The target was a helix-turn-helix DNA binding domain protein.

Target sequence: MSAPVALEDLGWKDDAVEKIISLSHAQLIFSADDLAREMRKPPHPNMVGAAFTAARAAGHIRPIGYQTSTTKSRNGGVIRSWTRCTKKAGTS

Starting nanobody, numbered sequentially along the chain: QLQLVESGGGLVQAGGSLRLSCTASGSVAQMGWFRQGPGKEREFVAVIIISSGQTYYVDSVKGRFTISRDNAKNTLYLQMNSLKSEDTAVYYCAANTYGKNAKIYWGKGTRVTVSS

A model of the two together, with the target as the first chain:
């Protein structure tokens, strides 16, 4: 069994997807660093990527490249940059 | 109320060059260019992150377009070289402000027409 679920762990991914959508309307490009500034820490580090993948699969965002992380990563690690998807396929 | 004023659009022959400008009326965190061609969706073209100078381009313009900024004038440039007919579009300057009240602002657009 994984670690016990704390109350604030419940719904983290859904909250993260909603926050990612909100970021997509507020910034031209955004990343996991932007999400970290707006949300409580994830129950597991890999849930951040899962939230972005879910938002992409739902058609809200798309990848556009990579950027250097600005969080406490001492090595300036590389993270994915995202932008908003502004149209449903085949509807214009 | 951040204002963005574009200029530099026009008619140009294929293979030619054009430079677009966009001046922001206040502080911005990111600035960039989007374009909308006839009957197409608005598409990302290029963005610069102001704090780092890091730039991003859509693949179709890499090597041909260069985004840059004059920090003193709060002005964004898009140098467009080797223009093709598929680059014909209205080009929109876009920017977002910094912080928790961040919001995207759009210019009115400047039209670029690339003729054969």
């Amino acid at each position: 069994m994984s670690a016990p679920v704390a109350l604030e762990d419940l719904g983290w991914k859904d909250d993260a997807v909603e926050k990612i959508i909100s970021l997509s309307h507020a910034q031209l490009i955004f990343s996991a660093d932007d999400l970290a500034r707006e949300m409580r820490k994830p129950p597991h580090p890999n849930m951040v990527g899962a939230a972005f993948t879910a938002a992409r699969a739902a058609g809200h965002i798309r990848p556009i490249g990579y950027q250097t992380s600005t969080t406490k990563s001492r090595n300036g690690g590389v993270i994915r940059s995202w932008t908003r998807c502004t149209k449903k396929a085949g509807t214009s | 109320q951040l204002q963005l004023v574009e200029s530099g659009g026009g008619l140009v022959q294929a293979g030619g060059s054009l430079r677009l400008s966009c001046t922001a009326s206040g502080s911005v965190a990111q600035m960039g260019w989007f374009r909308q061609g006839p009957g197409k969706e608005r598409e990302f073209v290029a963005v610069i992150i102001i704090s780092s100078g890091q730039t991003y381009y859509v693949d179709s313009v890499k090597g041909r377009f260069t985004i840059s900024r004059d920090n003193a004038k709060n002005t964004l440039y898009l140098q467009m070289n080797s223009l093709k007919s598929e680059d014909t579009a209205v080009y929109y300057c876009a920017a977002n402000t910094y912080g928790k009240n961040a919001k995207i602002y759009w210019g009115k657009g400047t039209r670029v027409t690339v003729s054969s």

All structures and effects on binding were computed rather than measured, and these predictions may be mistaken.

In step 1, the V47Q and A95F variant, set against the starting design, was predicted to be a far weaker binder. Binder Val47 had rested against Leu28 and Ile29 in a target loop, while binder Ala95 only grazed Leu28. The variant could not be placed reliably on the target. A polar amide beside two hydrophobic side chains may have been unfavorable, as may the bulk of the new ring.

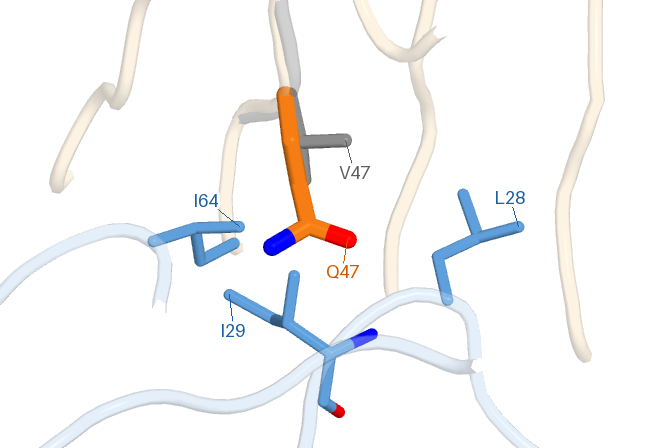
V47Q overlaid on the earlier pose, with the old side chain in gray, the new one in orange and target Leu28, Ile29 and Ile64 in blue. Here and below, any dashes link polar atoms that lie close in one sampled model; the text follows the consensus of the predictions, so the two can differ.

Step 2, Y56T with N96L, read as a large loss for predicted binding. Binder Tyr56 had lain against target Ile29 and Gln67. Binder Asn96 had contacted target Ala26 and Gln27 and hydrogen-bonded to the Leu28 backbone. No dependable binding geometry emerged. Threonine lacks the reach of tyrosine and a leucine side chain cannot hydrogen-bond, so either change could have been responsible.

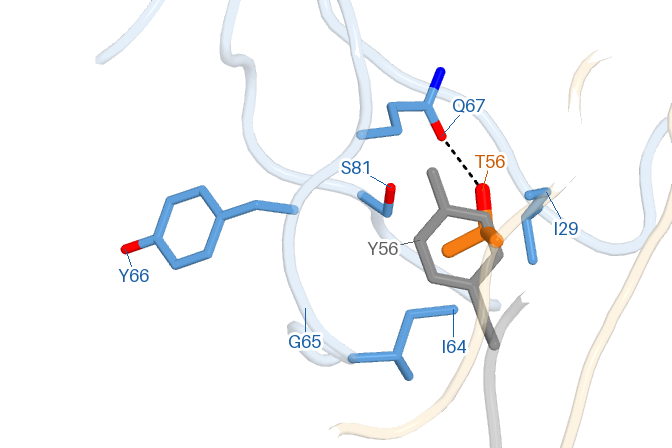
Y56T beside target Ile29, Ile64, Gly65, Tyr66, Gln67 and Ser81.

As a result of A94V and A95I in step 3, predicted affinity decreased. Both binder alanines had been near target Leu28, Ala94 in firm contact and Ala95 only marginally. With the larger, branched side chains, the binder's placement became uncertain, suggesting little spare room there even for hydrophobic groups.

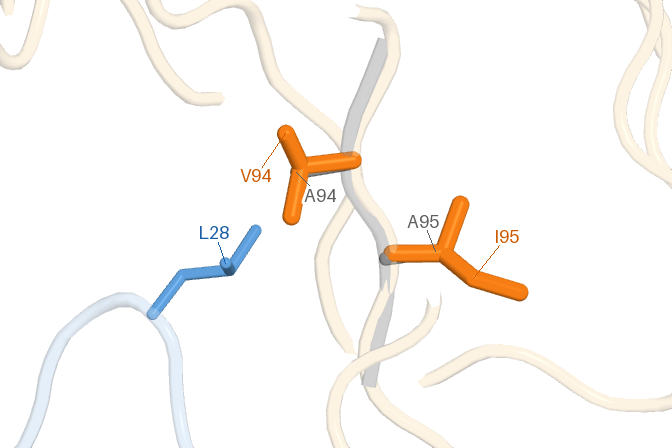
A94V and A95I with target Leu28.

As for Q30F and V47M in step 4, the binder was modelled to hold the target far more loosely. Binder Gln30 had leaned on target Leu28 and hydrogen-bonded to the backbone of Leu28 and Ile29, the same pair that binder Val47 touched. The variant had no convincing fit. Phenylalanine could not have kept those hydrogen bonds, and the longer methionine may have crowded the loop.

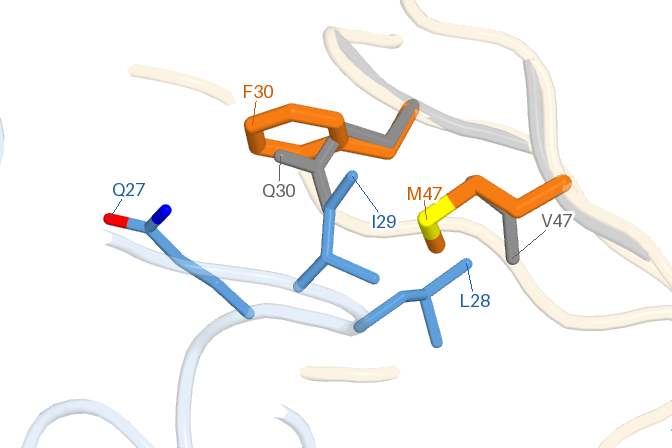
Q30F and V47M overlaid on the earlier pose, with target Gln27, Leu28 and Ile29.

When the binder carried A95V and N96L in step 5, its computed affinity fell. Binder Ala95 had made little contact, whereas binder Asn96 had supplied a hydrogen bond to the target Leu28 backbone. Removing that polar group was a plausible cause, but the complex was too uncertain to show it, and the added bulk at position 95 could also have mattered.

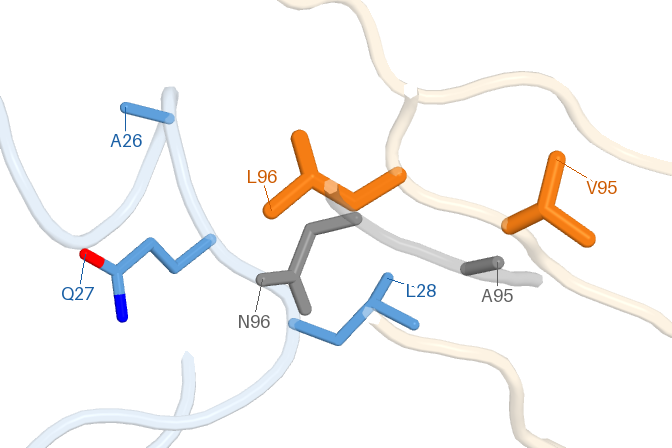
N96L and A95V near target Ala26, Gln27 and Leu28.

Once Q54F and A102W were introduced in step 6, the predicted interaction weakened. Binder Gln54 had brushed target Gln67 and Thr68, but Phe54 found no lasting partner. Binder Trp102 only skimmed target His25 and Ala26, hardly more than alanine had managed. Elsewhere, binder Ile104 gained a backbone-to-backbone hydrogen bond with target His25, while binder Asn96 lost its bond to the target Leu28 backbone, perhaps a poor exchange.

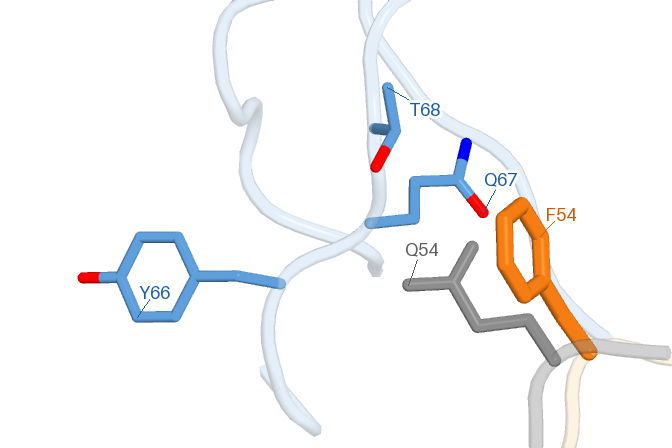
Q54F with target Tyr66, Gln67 and Thr68.

The Q54S and I104M variant of step 7, compared with the current lead (still the starting design), was predicted to be a roughly equivalent binder. Binder Met104 covered target His25, Ala26, Gln27 and Leu28 just as isoleucine had, consistent with one aliphatic side chain standing in for another. Binder Ser54 gave up the faint contacts of glutamine at no evident cost.

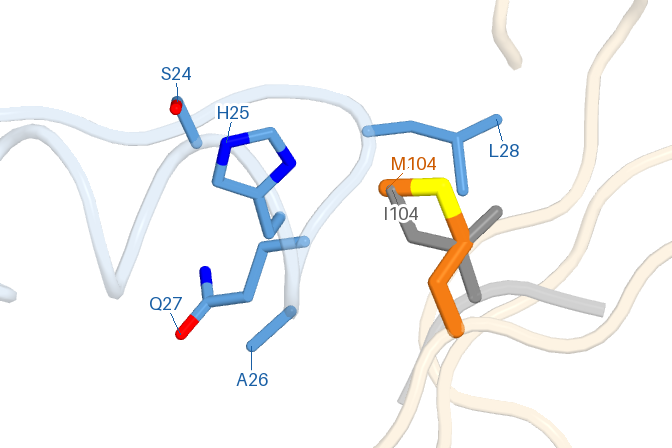
I104M alongside target Ser24 through Leu28.

Step 8, Q54M with I104V, looked like a non-event for predicted binding. The shorter binder Val104 kept target Gln27 and Leu28 but no longer reached His25 and Ala26 in the adjoining helix. Binder Met54 only grazed target Thr68. This suggested that the loop contacts of position 104 counted for more than its helix contacts.

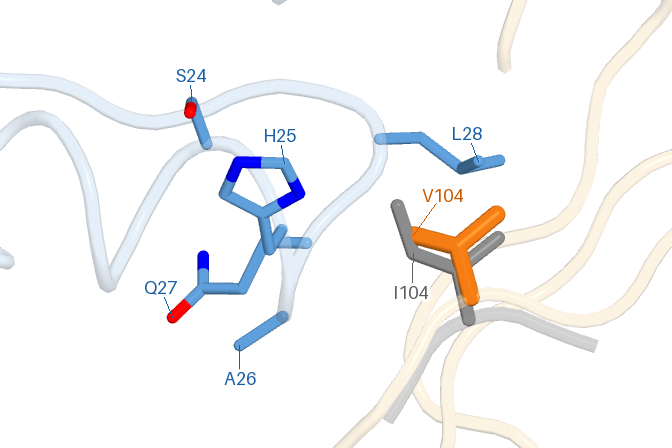
I104V alongside target Ser24 through Leu28.

As a result of Q54E and Y98R in step 9, predicted affinity increased, and this variant became the current lead. The contacts did not explain the gain. Binder Glu54 lost the light touch that glutamine had on target Gln67 and Thr68, and neither tyrosine nor arginine at binder position 98 engaged the target consistently. Both changes introduced a charge, so longer-range electrostatics may have contributed, but neither could be credited alone.

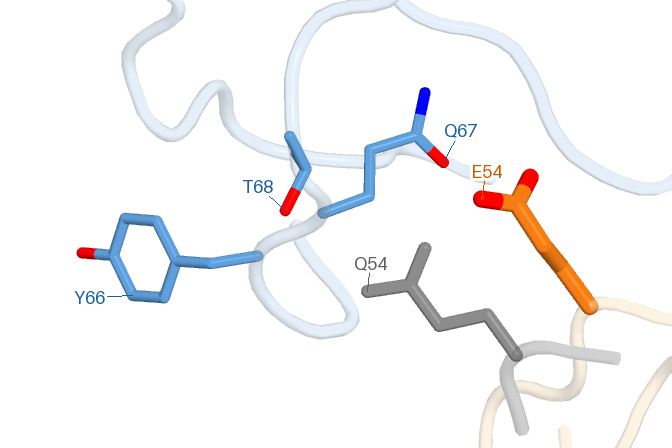
Q54E with target Tyr66, Gln67 and Thr68.

Regarding Y56H and N96R in step 10, modelled binding was far looser than for the current lead. In that lead, binder Tyr56 contacted target Ile29 and Gln67 and hydrogen-bonded to the latter, while binder Asn96 met target Gln27 and bonded to the Leu28 backbone. The variant settled into no reliable orientation. Histidine offered less hydrophobic surface, and arginine may have been too long for the space beside the loop.

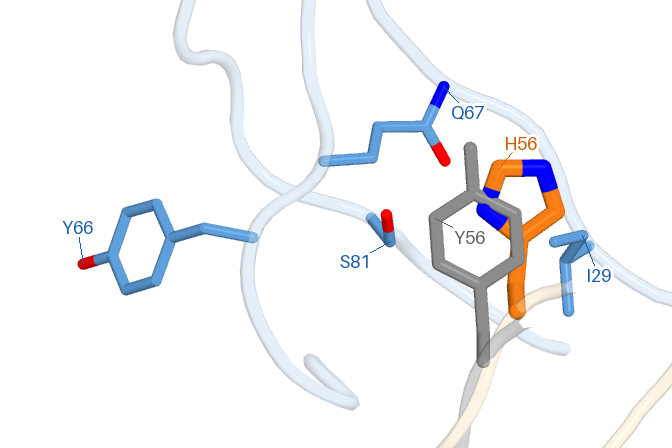
Y56H near target Ile29, Tyr66, Gln67 and Ser81.

With the binder carrying Q30S and N96D in step 11, its expected affinity rose, and both changes joined Q54E and Y98R in the current lead. Binder Ser30 stayed against target Leu28 but gave up glutamine's hydrogen bonds to the loop backbone. Binder Asp96 kept the contact with target Gln27 and the bond to the Leu28 backbone, and now packed against Leu28 too. A carboxylate is a strong acceptor for a backbone NH, which may have suited this site.

The wider interface also shifted. Binder Phe34 reached target Arg84, and binder Tyr56 traded its packing against target Gln67 for contact with Gly65 and a hydrogen bond to the Tyr66 backbone.

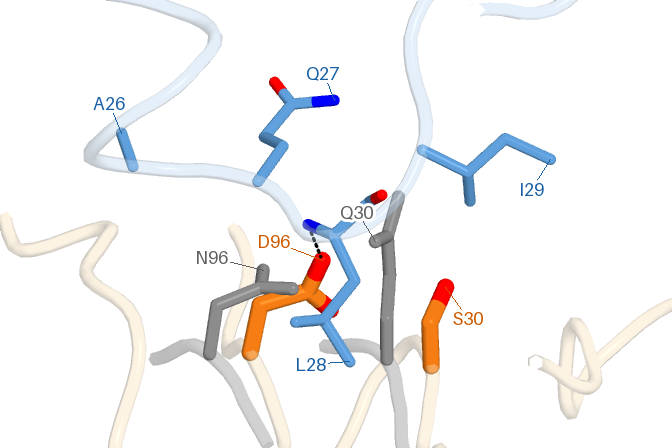
N96D and Q30S beside target Ala26 through Ile29.

Once G32F and D96I were made in step 12, the computed interaction weakened greatly. Binder Gly32 had sat just within reach of target Leu28, where a phenyl ring may not have fitted. Isoleucine at binder position 96 removed the group that had hydrogen-bonded to that leucine's backbone. There was no trustworthy model of the complex to distinguish these explanations.

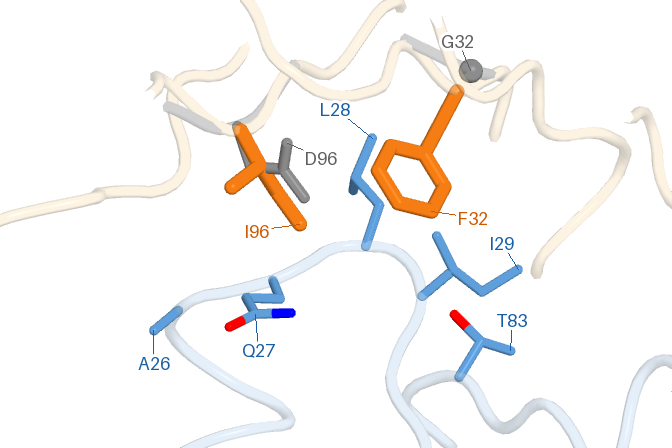
D96I and G32F overlaid on the earlier pose, with target Ala26 through Ile29 and Thr83.

The D96T and I104W variant of step 13, set against the current lead, was predicted to be a much weaker binder. Its position on the target was unresolved. Threonine, though polar, may not have reproduced the bond from binder Asp96 to the target Leu28 backbone. Tryptophan may have been too bulky where binder Ile104 had lain along target His25 through Leu28.

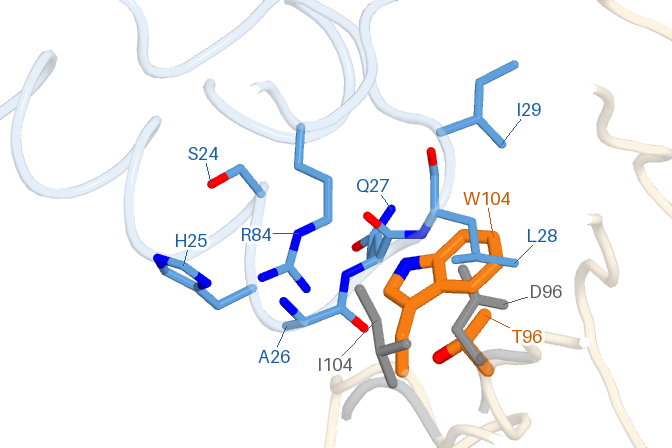
I104W and D96T overlaid on the earlier pose, with target Ser24 through Ile29 and Arg84.

Step 14, S30Q with K100P, amounted to a loss for predicted binding. The restored binder Gln30 touched target Ile29 and bonded to its backbone, in place of serine's contact with Leu28. Binder Pro100 brushed target Glu38, where lysine had had no regular partner. Binder Tyr56 swapped packing on target Tyr66 for Ser81, and binder Ile49 and Trp106 lost target Ile29 and Arg84, respectively. Either the longer glutamine or a proline-stiffened loop could have disturbed the fit.

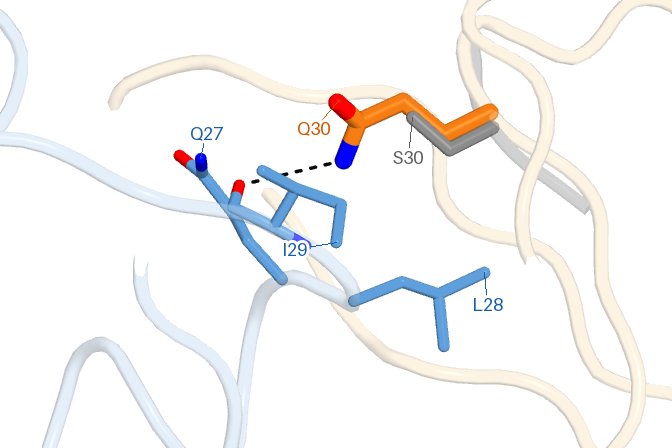
S30Q with target Gln27, Leu28 and Ile29.

Following I49F and E54S in step 15, predicted affinity decreased sharply. Binder Phe49 still met target Ile29, as isoleucine had, while binder Ser54 lost the slight contacts with target Gln67 and Thr68 that glutamate made in the current lead. Binder Tyr56 lost both its packing and its backbone hydrogen bond with target Tyr66. The larger ring at position 49 may have displaced it, although a cost from removing the charge at position 54 could not be excluded.

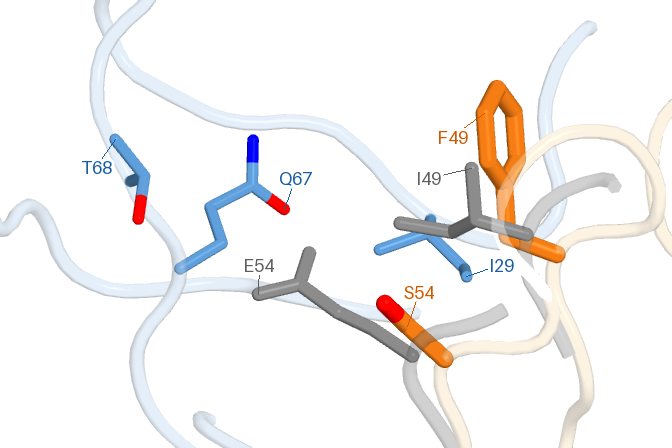
I49F and E54S near target Ile29, Gln67 and Thr68.

As for I49V and Y56D in step 16, the binder was expected to grip the target much more loosely. Binder Tyr56 had spanned target Ile29 and the strand from Ile64 to Tyr66, and binder Ile49 had also pressed on Ile29. No reliable arrangement was found for the variant. Both changes withdrew hydrophobic surface, and aspartate probably put a charge where it was poorly accommodated.

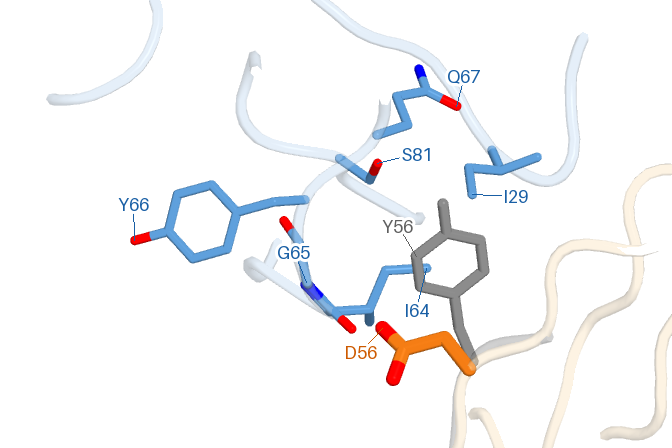
Y56D overlaid on the earlier pose, with target Ile29, Ile64 through Gln67, and Ser81.

When the binder carried S30T and D96S in step 17, its modelled affinity fell steeply. Binder Thr30 added target Ile29 to the existing Leu28 contact. Binder Ser96, however, only skimmed target Ala26, Gln27 and Leu28 and lacked aspartate's backbone hydrogen bond, and binder Trp106 lost target Arg84. Serine was probably too short to anchor the loop, though its effect was not isolated.

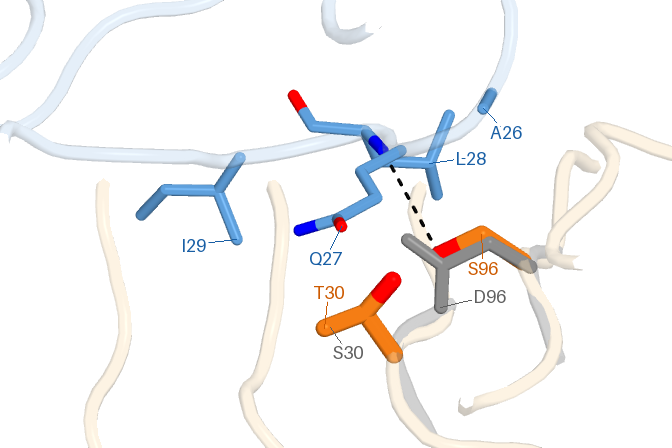
D96S and S30T beside target Ala26 through Ile29.

Once Y56F and I104Y were introduced in step 18, the predicted interaction weakened greatly. Binder Phe56 still lay against target Ile29 and the strand but, lacking a hydroxyl, made no bond to the Tyr66 backbone. Binder Tyr104 kept isoleucine's contacts and added target Arg84, which binder Phe34 lost. A new hydrogen bond from binder Glu54 to the target Thr68 backbone did not compensate. The missing hydroxyl, the bulk at position 104 or both may have been responsible.

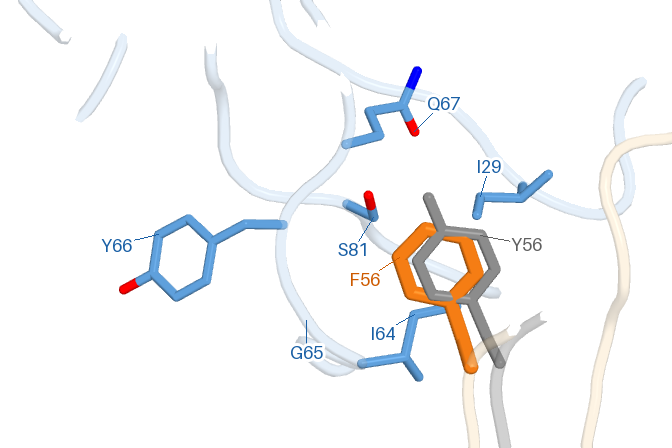
Y56F beside target Ile29, Ile64 through Gln67, and Ser81.

The E54R and D96N variant of step 19, compared with the current lead, was predicted to be a far weaker binder. Binder Asn96 kept the contact with target Gln27 and the bond to the Leu28 backbone, but no longer packed against Leu28. Binder Arg54, like glutamate, only grazed the target strand, and binder Glu41 gained contact with target Lys87. These small differences hardly explained so large a drop. Both changes made the binder more positive, which may have been unfavorable near a site containing target Arg84, Lys87 and Lys88.

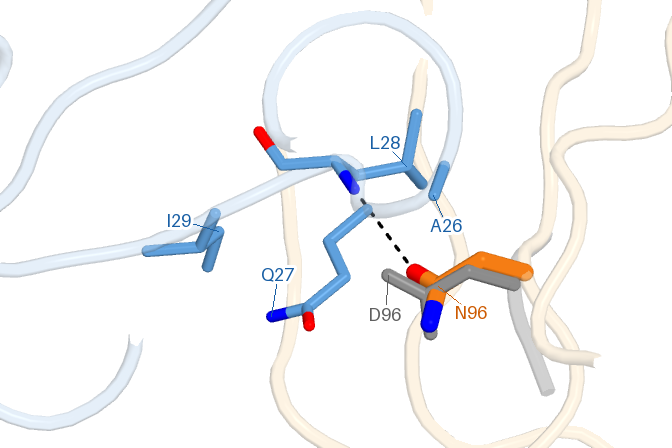
D96N beside target Ala26 through Ile29.

The best design overall came from step 11 and carried Q30S, Q54E, N96D and Y98R. It was predicted to bind far better than the starting design, with moderate confidence in the modelled interface.

Final sequence: QLQLVESGGGLVQAGGSLRLSCTASGSVASMGWFRQGPGKEREFVAVIIISSGETYYVDSVKGRFTISRDNAKNTLYLQMNSLKSEDTAVYYCAADTRGKNAKIYWGKGTRVTVSS

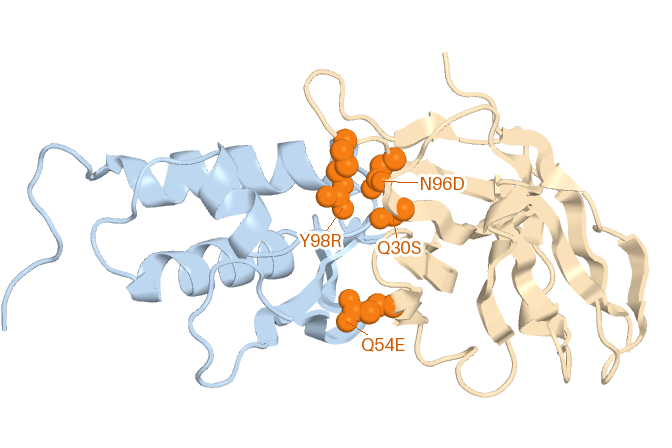
The whole final complex, with the target in pale blue, the binder in pale orange and the side chains that differ from the start as orange spheres.

The predictions favored a binder that surrounded target Leu28 and Ile29 with compact side chains: Val47, Ile49 and Ala94 for hydrophobic contact, and a small Ser30. Binder position 96 did best with an acceptor able to reach the target Leu28 backbone, especially aspartate paired with Ser30. Binder position 56 favored tyrosine, whose ring covered target Ile29 and the neighboring strand and whose hydroxyl could bond to the Tyr66 backbone. Binder position 104 tolerated isoleucine, methionine or valine. Binder Phe34 and Trp106 against target Arg84, binder Phe44 against target Ile64 and Thr83, and binder Glu41 against target Thr86 and Lys88 completed the interface. Binder Glu54 and Arg98 were favored together despite little direct contact.

Because changes came in pairs, the individual warnings remained inferences. On the binder, the predictions disfavored added bulk at positions 32, 94 and 95, aromatic rings at 30, 49 and 104, longer side chains at 47, any tested replacement of Tyr56, and hydrophobic, positive or short hydroxyl-bearing side chains at 96.